Fitting a minibinder to a cupin domain

How does a small helical protein grip a surface that is both oily and charged? This site, on an (S)-ureidoglycine aminohydrolase cupin domain-containing protein from Pseudomonadota, mixes aromatic and aliphatic side chains with many acidic ones and a few basic ones. Covering oily groups is generally favorable, but taking water away from a charge is costly unless a partner replaces it.

The target sequence is: MSIANIMVYGQKLPAVEESRPDATKIIAGDPLQRTWNYYESSDGKLYSGIWEAEPGTWRINYDEAEYCIILEGQSRLTDEHGAVLELRPGSAIFIPPGFKGTWEVVTRTRKHYVIYL

The starting binder, 66 residues long, is: MSAEERRRLKRELEELIEEARARLRRGEDASETIRRAAEVARKLHGSSSTLIRLAYERQLAKLAKQ

Structure prediction before any mutation:
């Protein structure tokens, strides 16, 4: 194991995967998402990479844990009770399993993520 | 779908993926197990975040490739 095995986000981009939230979850917009997944653990439980999304709003219901930091754009998380968390460049958050609400992309948002299944 | 049902389907999916891996390690046919895993993943599709859906799709694609 050496420095050459350390992944530097933004360099040597892996293949992009384009997707959208499930259509039944979309509330507004056309939130095209792009994902560059850098890392997958051998047991398939840990993934990390870069995610980017176009404006739109969709329902989320996390059974998994996620750490992310916002690098570009503006988004909002809203919980089941209507409480809002604004996300902007520099926002670093941990979303615990069980979070239910909506993700709104206000302007094209890019984040670095780590998820645990 | 309830939170309990989502967790049950997630456990079932993970169990099917592990069974498919085990069959492949033994040199056995895993085609039916992989098909069942894909069906469970499809049921979870509308309930999972995009990143989680892609994670399971990657795992399933690896299994199907042998």

All structures and outcomes here come from computed predictions, with no affinities measured. Each step makes several substitutions in the incumbent, the best design so far. Substitutions always refer to the binder.

1. What do G46Q and R58L do to predicted affinity? They lower it sharply. In the incumbent, the backbone of loop residue Gly46 hydrogen-bonds to target Lys25, while Arg58 on helix 3 forms a salt bridge with target Glu17 and rests against Asn37. The variant cannot be placed reliably, and either substitution could be responsible.

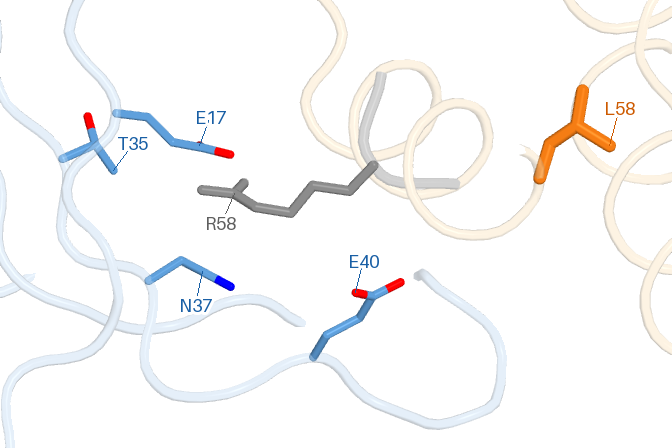
R58L overlaid on the incumbent's pose near target Glu17 and Asn37, with the old side chain gray, the new one orange and target residues blue. Dashes in these pictures mark polar contacts in a single prediction; the text goes by what most predictions agree on, which may be fewer bonds.

2. Keep, cut or indifferent: K10R, S47A and A55I? Cut; predicted binding worsens. Arg10 gains a salt bridge to target Asp63, and the Ala47 backbone bonds to target Lys25. Ile55 still meets target Tyr47, but both it and binder Tyr56 lose target Leu117, suggesting that the branched side chain unsettles helix 3.

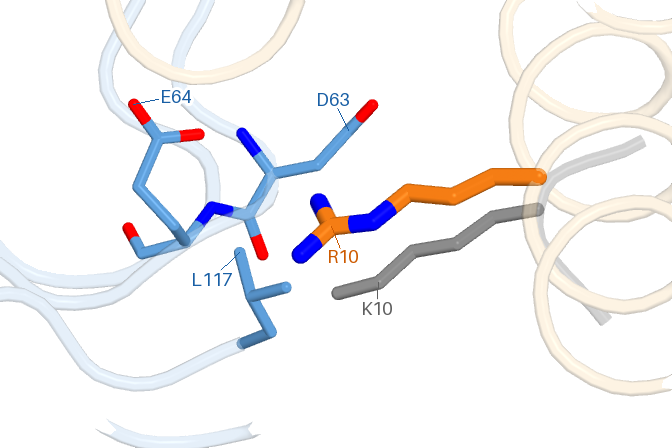
K10R beside target Asp63, Glu64 and Leu117.

3. True or false: K10H, I52V, A55Y and R58H would cost some binding. True, and the predicted loss is large. No dependable pose emerges. Ala55 normally sits against target Tyr47 and Leu117, where a tyrosine may not fit, though the other substitutions could contribute.

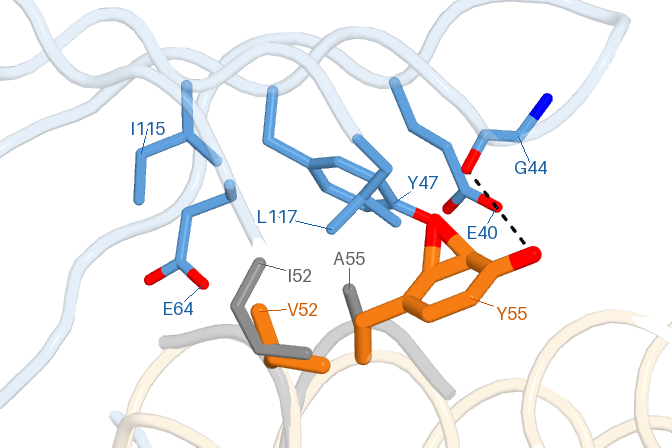
A55Y and I52V near target Tyr47, Glu64 and Leu117.

4. In what direction, if any, would K10R, E14D and T50V move binding? Upward, by prediction, making this the new incumbent. On helix 1, Lys10 only grazes the target, whereas Arg10 lies against target Asp63 and bonds to its backbone. Asp14 preserves the salt bridge to target Lys45, and Val50 stays against target Gln33 without threonine's hydrogen bond. Arginine's reach is a plausible, unproven source of the gain.

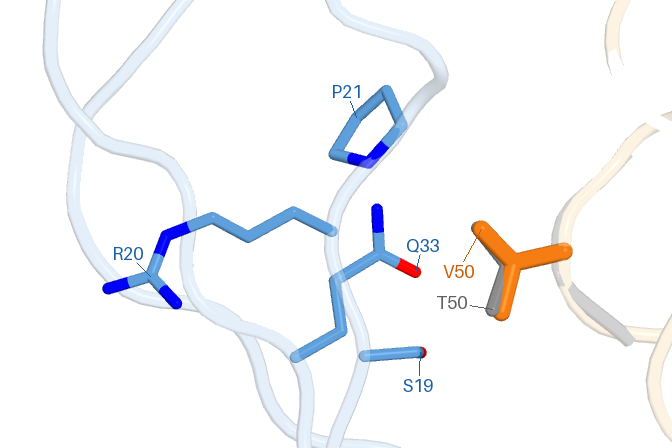
T50V beside target Ser19 and Gln33.

5. Would the design bind better or worse after S47D, I52H, Q59W and K62Y? Far worse, the model says, and it finds no convincing pose. The substitutions remove Ile52 from beside target Leu117, Gln59 from its hydrogen bonds with target Gly44 and Tyr47, and Lys62 from its pairing with target Glu40. Their separate costs are unknown.

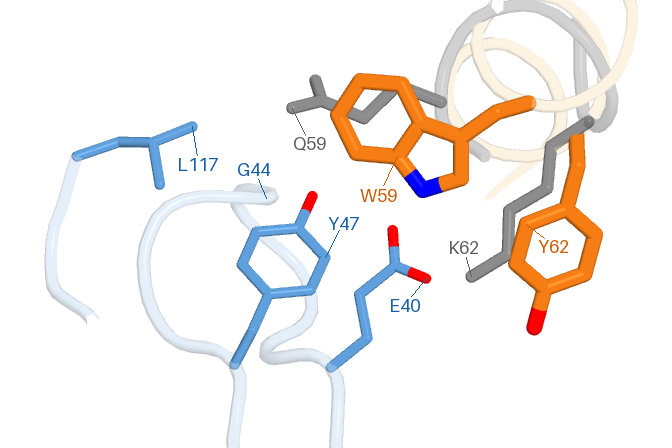
Q59W and K62Y overlaid on the incumbent's pose near target Glu40, Gly44 and Tyr47.

6. Do R6K, S49K and L51Y make this a weaker binder? Yes, it is predicted to be much weaker. Lys6 stays with target Asn61, and Lys49 reaches target Glu66. Tyr51 keeps leucine's contacts with target Trp51, Tyr113 and Ile115 while adding hydrogen bonds to Glu66 and Lys111. Burying these polar groups may cost more than their bonds repay, and binder Leu54 also loses target Thr35.

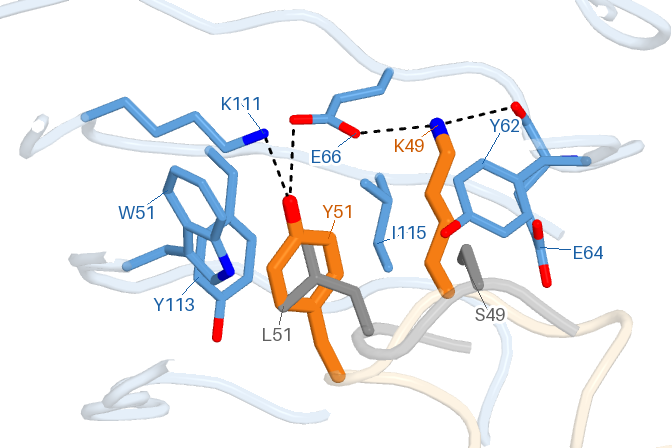
L51Y and S49K among target Trp51, Glu66, Lys111 and Tyr113.

7. What do R10E, D14E, R21F and R58L do to affinity? They greatly lower the computed affinity, leaving no trustworthy pose. Arg10 and Arg58 face target Asp63 and Glu17 in the incumbent, so reversing one charge and erasing the other probably suits this acidic surface poorly.

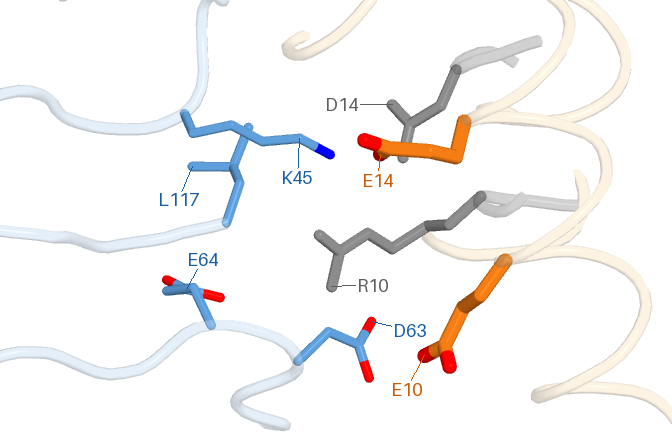
R10E and D14E overlaid on the incumbent's pose near target Lys45, Asp63 and Glu64.

8. What is the call on I52K and R53Q: keep, cut or indifferent? Cut; modelled binding worsens. Lys52 adds a salt bridge to target Asp63 but brings a charged side chain to the oily Leu117. Gln53 loses arginine's hydrogen bond to the backbone of target Arg20 and finds no lasting partner. Either change could explain the decline.

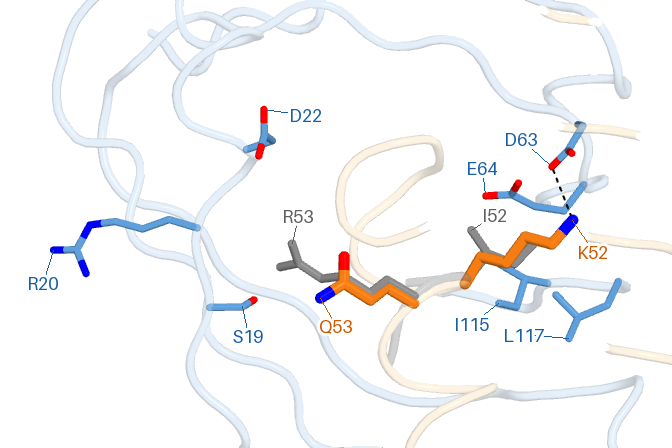
I52K and R53Q near target Arg20, Asp63 and Leu117.

9. True or false: S49Y, R58L and Q59S would cost some binding. True; the expected loss is severe, and the pose is uncertain. The incumbent's Ser49 bonds to target Glu64, its Arg58 to Glu17, and its Gln59 to Gly44 and Tyr47. Disturbing these polar links together may be too much.

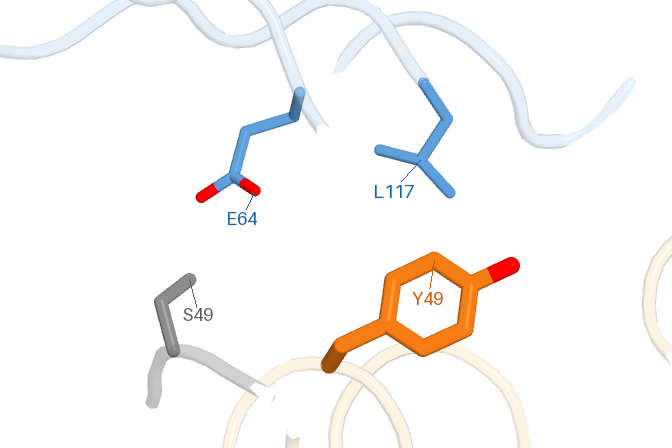
S49Y overlaid on the incumbent's pose near target Glu64 and Leu117.

10. Which way, if any, would A41H and I52V move binding? Upward in the model, and both are carried forward. Position 41, on helix 2, has no stable target contact before or after. The smaller Val52 still meets target Glu64 and Leu117 and may let helix 3 settle differently: binder Leu51 now reaches target Thr35, and binder Arg53 bonds to target Ser19. An indirect effect of His41 remains possible.

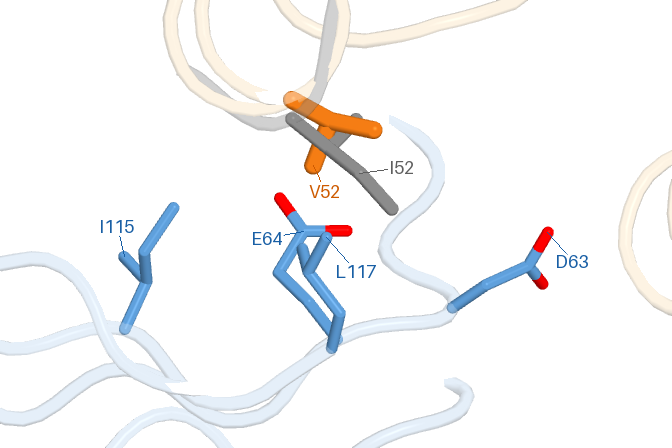
I52V beside target Glu64, Ile115 and Leu117.

11. Would binding be better or worse after S47T, S48A, V50F and R58V? Much worse, by prediction, with no reliable placement. Val58 cannot reproduce arginine's salt bridge to target Glu17, and Phe50 may crowd target Gln33. The loop substitutions might also disturb the backbone bond from binder Ser47 to target Lys25.

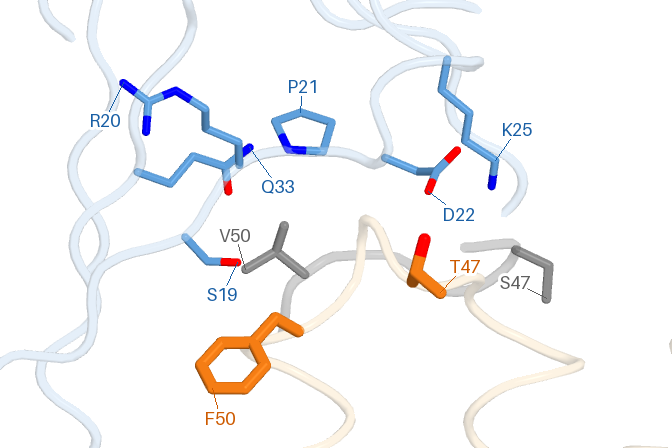
V50F and S47T overlaid on the incumbent's pose near target Lys25 and Gln33.

12. Might V50T and K62H make this a weaker binder? Not weaker, just about equivalent in the model, so the incumbent stays. Thr50 regains its hydrogen bond to target Gln33, and His62 replaces lysine's salt bridge to target Glu40 with a hydrogen bond. Binder Arg53 lets go of target Arg20 without an evident net penalty.

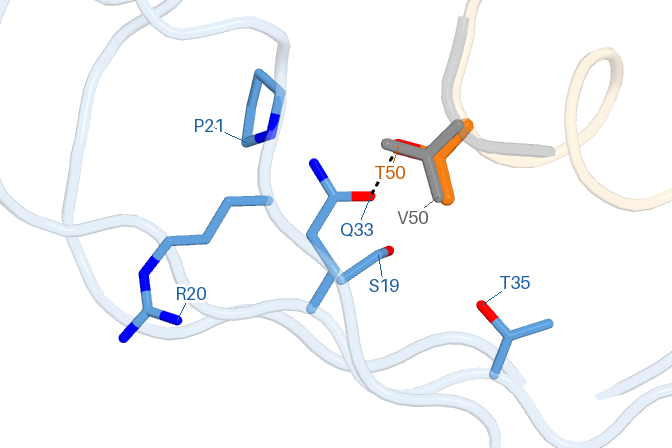
V50T near target Gln33 and Thr35.

13. What do R6Y and R58H do to affinity? Nothing meaningful; predicted affinity holds steady, and neither is kept. Tyr6 rests on target Asp63 without arginine's salt bridge. His58 touches and hydrogen-bonds to target Glu17, suggesting that a polar partner can stand in for a full charge there.

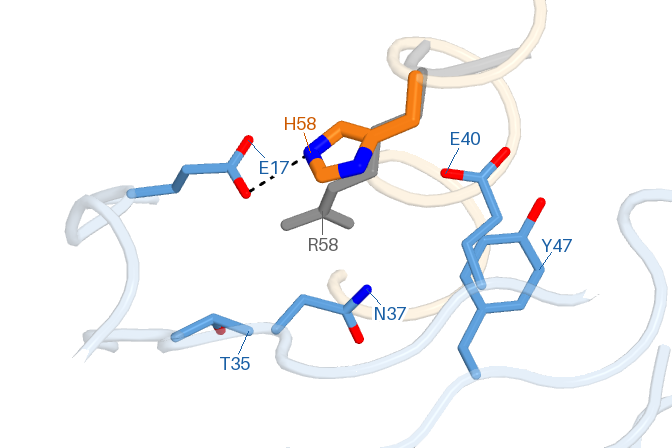
R58H near target Glu17, Asn37 and Glu40.

14. Keep, cut or indifferent: V52A and R53L? Cut; computed binding falls. Ala52 scarcely reaches target Glu64 and Leu117, and Leu53 loses arginine's bonds to target Ser19 and Arg20. Alanine may be too small here, although its effect cannot be separated from leucine's.

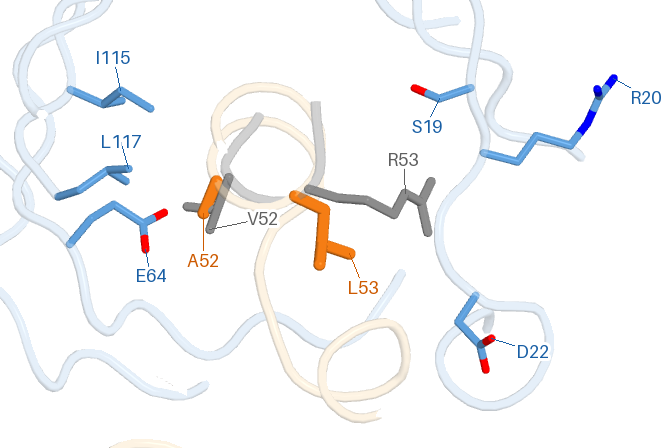
V52A and R53L near target Ser19, Arg20, Glu64 and Leu117.

15. True or false: E15A, S48V, S49T and K65S would cost some binding. False; predicted binding rises, and this becomes the incumbent. In the loop, Thr49 keeps serine's hydrogen bond to target Glu64 and adds packing against Tyr62 and Glu64, while binder Ala55 regains target Leu117. The other new residues make no sustained target contact, so threonine's extra methyl is an attractive but unisolated explanation.

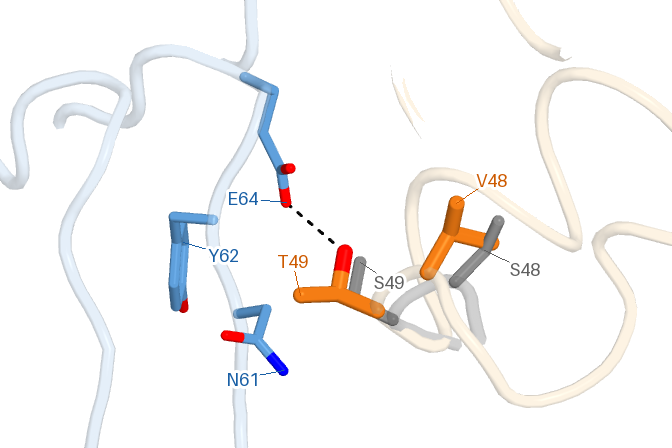
S49T and S48V near target Asn61, Tyr62 and Glu64.

16. In what direction, if any, would R10I, V50P, L51E and R58L move binding? Steeply downward, by prediction. Glu51 pairs with target Lys111, but loses leucine's contact with target Trp51 and sits near the like-charged Glu66. Ile10 and Leu58 give up salt bridges to target Asp63 and Glu17. Poorer charge matching probably contributes.

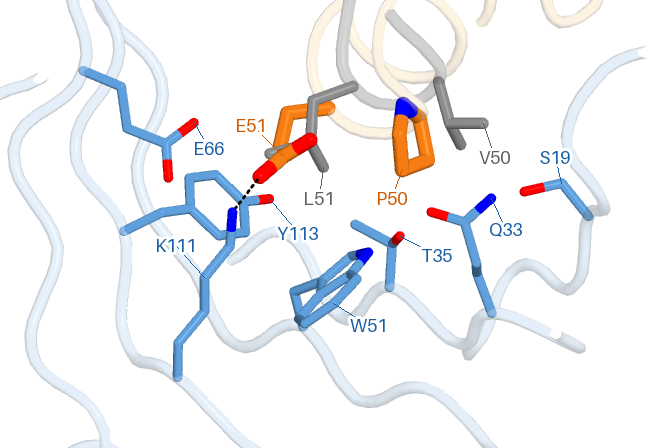
L51E and V50P among target Gln33, Trp51, Glu66 and Lys111.

17. Would the design bind better or worse after R6Y, G46D, R53K and K62N? Far worse, according to the model. Tyr6, Lys53 and Asn62 hydrogen-bond to target Asn61, Ser19 and Glu40 respectively, but the salt bridges to target Asp63, Lys45 and Glu40 disappear. Where Gly46 only brushes target Asp22, Asp46 presses a like charge against it, which is a likely liability.

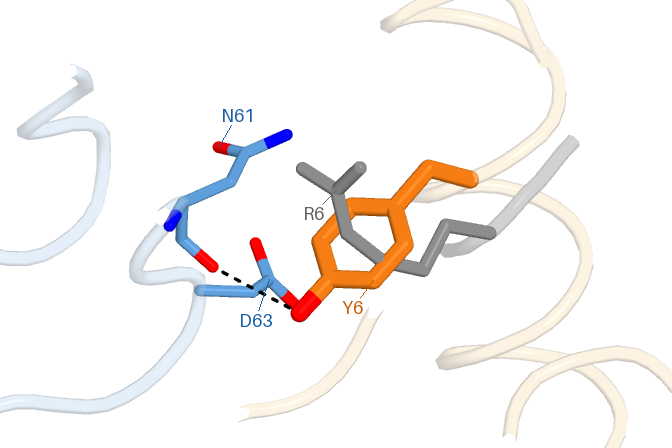
R6Y beside target Asn61 and Asp63.

18. Do A55N and R58F make this a weaker binder? Yes, it is expected to be far weaker and has no credible pose. Asn55 puts a larger, polar group where alanine fits against target Tyr47 and Leu117, and Phe58 offers target Glu17 no polar partner. Both may hurt.

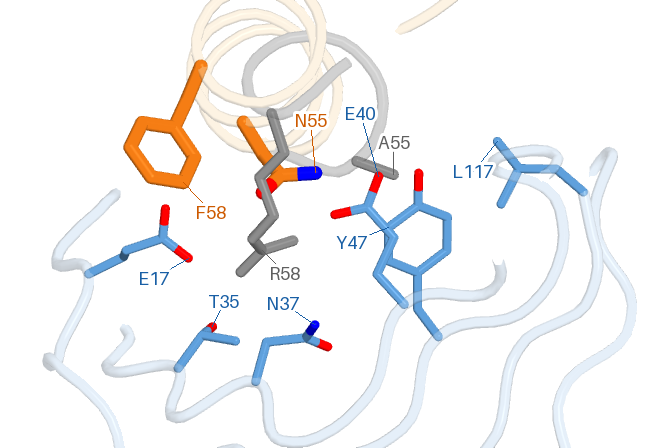
A55N and R58F overlaid on the incumbent's pose near target Glu17, Tyr47 and Leu117.

The best design combines the substitutions of steps 4, 10 and 15. It has a confidently modelled interface and is predicted to bind far better than the start.

Its sequence is: MSAEERRRLRRELDALIEEARARLRRGEDASETIRRAAEVHRKLHGSVTVLVRLAYERQLAKLASQ

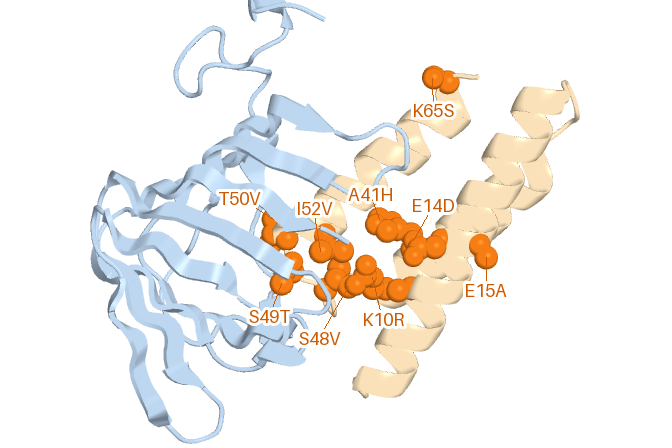
The final complex, with the target pale blue, the binder pale orange and side chains that differ from the start as orange spheres.

The predictions favor a compact, nonpolar face on binder helix 3: Leu51 against target Trp51, Tyr113 and Ile115, Val52 and Tyr56 against target Leu117, and a small Ala55 against target Tyr47. Just before that helix, Thr49 offers target Glu64 both packing and a hydrogen bond.

Around this core, they favor complementary polar groups. On helix 1, Arg6 and Arg10 meet target Asp63, and Asp14 meets target Lys45. On helix 3, Arg53 reaches the backbone of target Arg20, Gln59 bonds to target Gly44 and Tyr47, and Arg58 and Lys62 pair with target Glu17 and Glu40. Histidine appears tolerable at binder position 58 or 62, as does tyrosine at 6.

The predictions disfavor a hydrophobic residue at binder position 58, larger residues at 55, polar groups at 51, lysine or alanine at 52, and acids facing the target's acids. Because every step changes several residues together, these preferences are inferences about each position.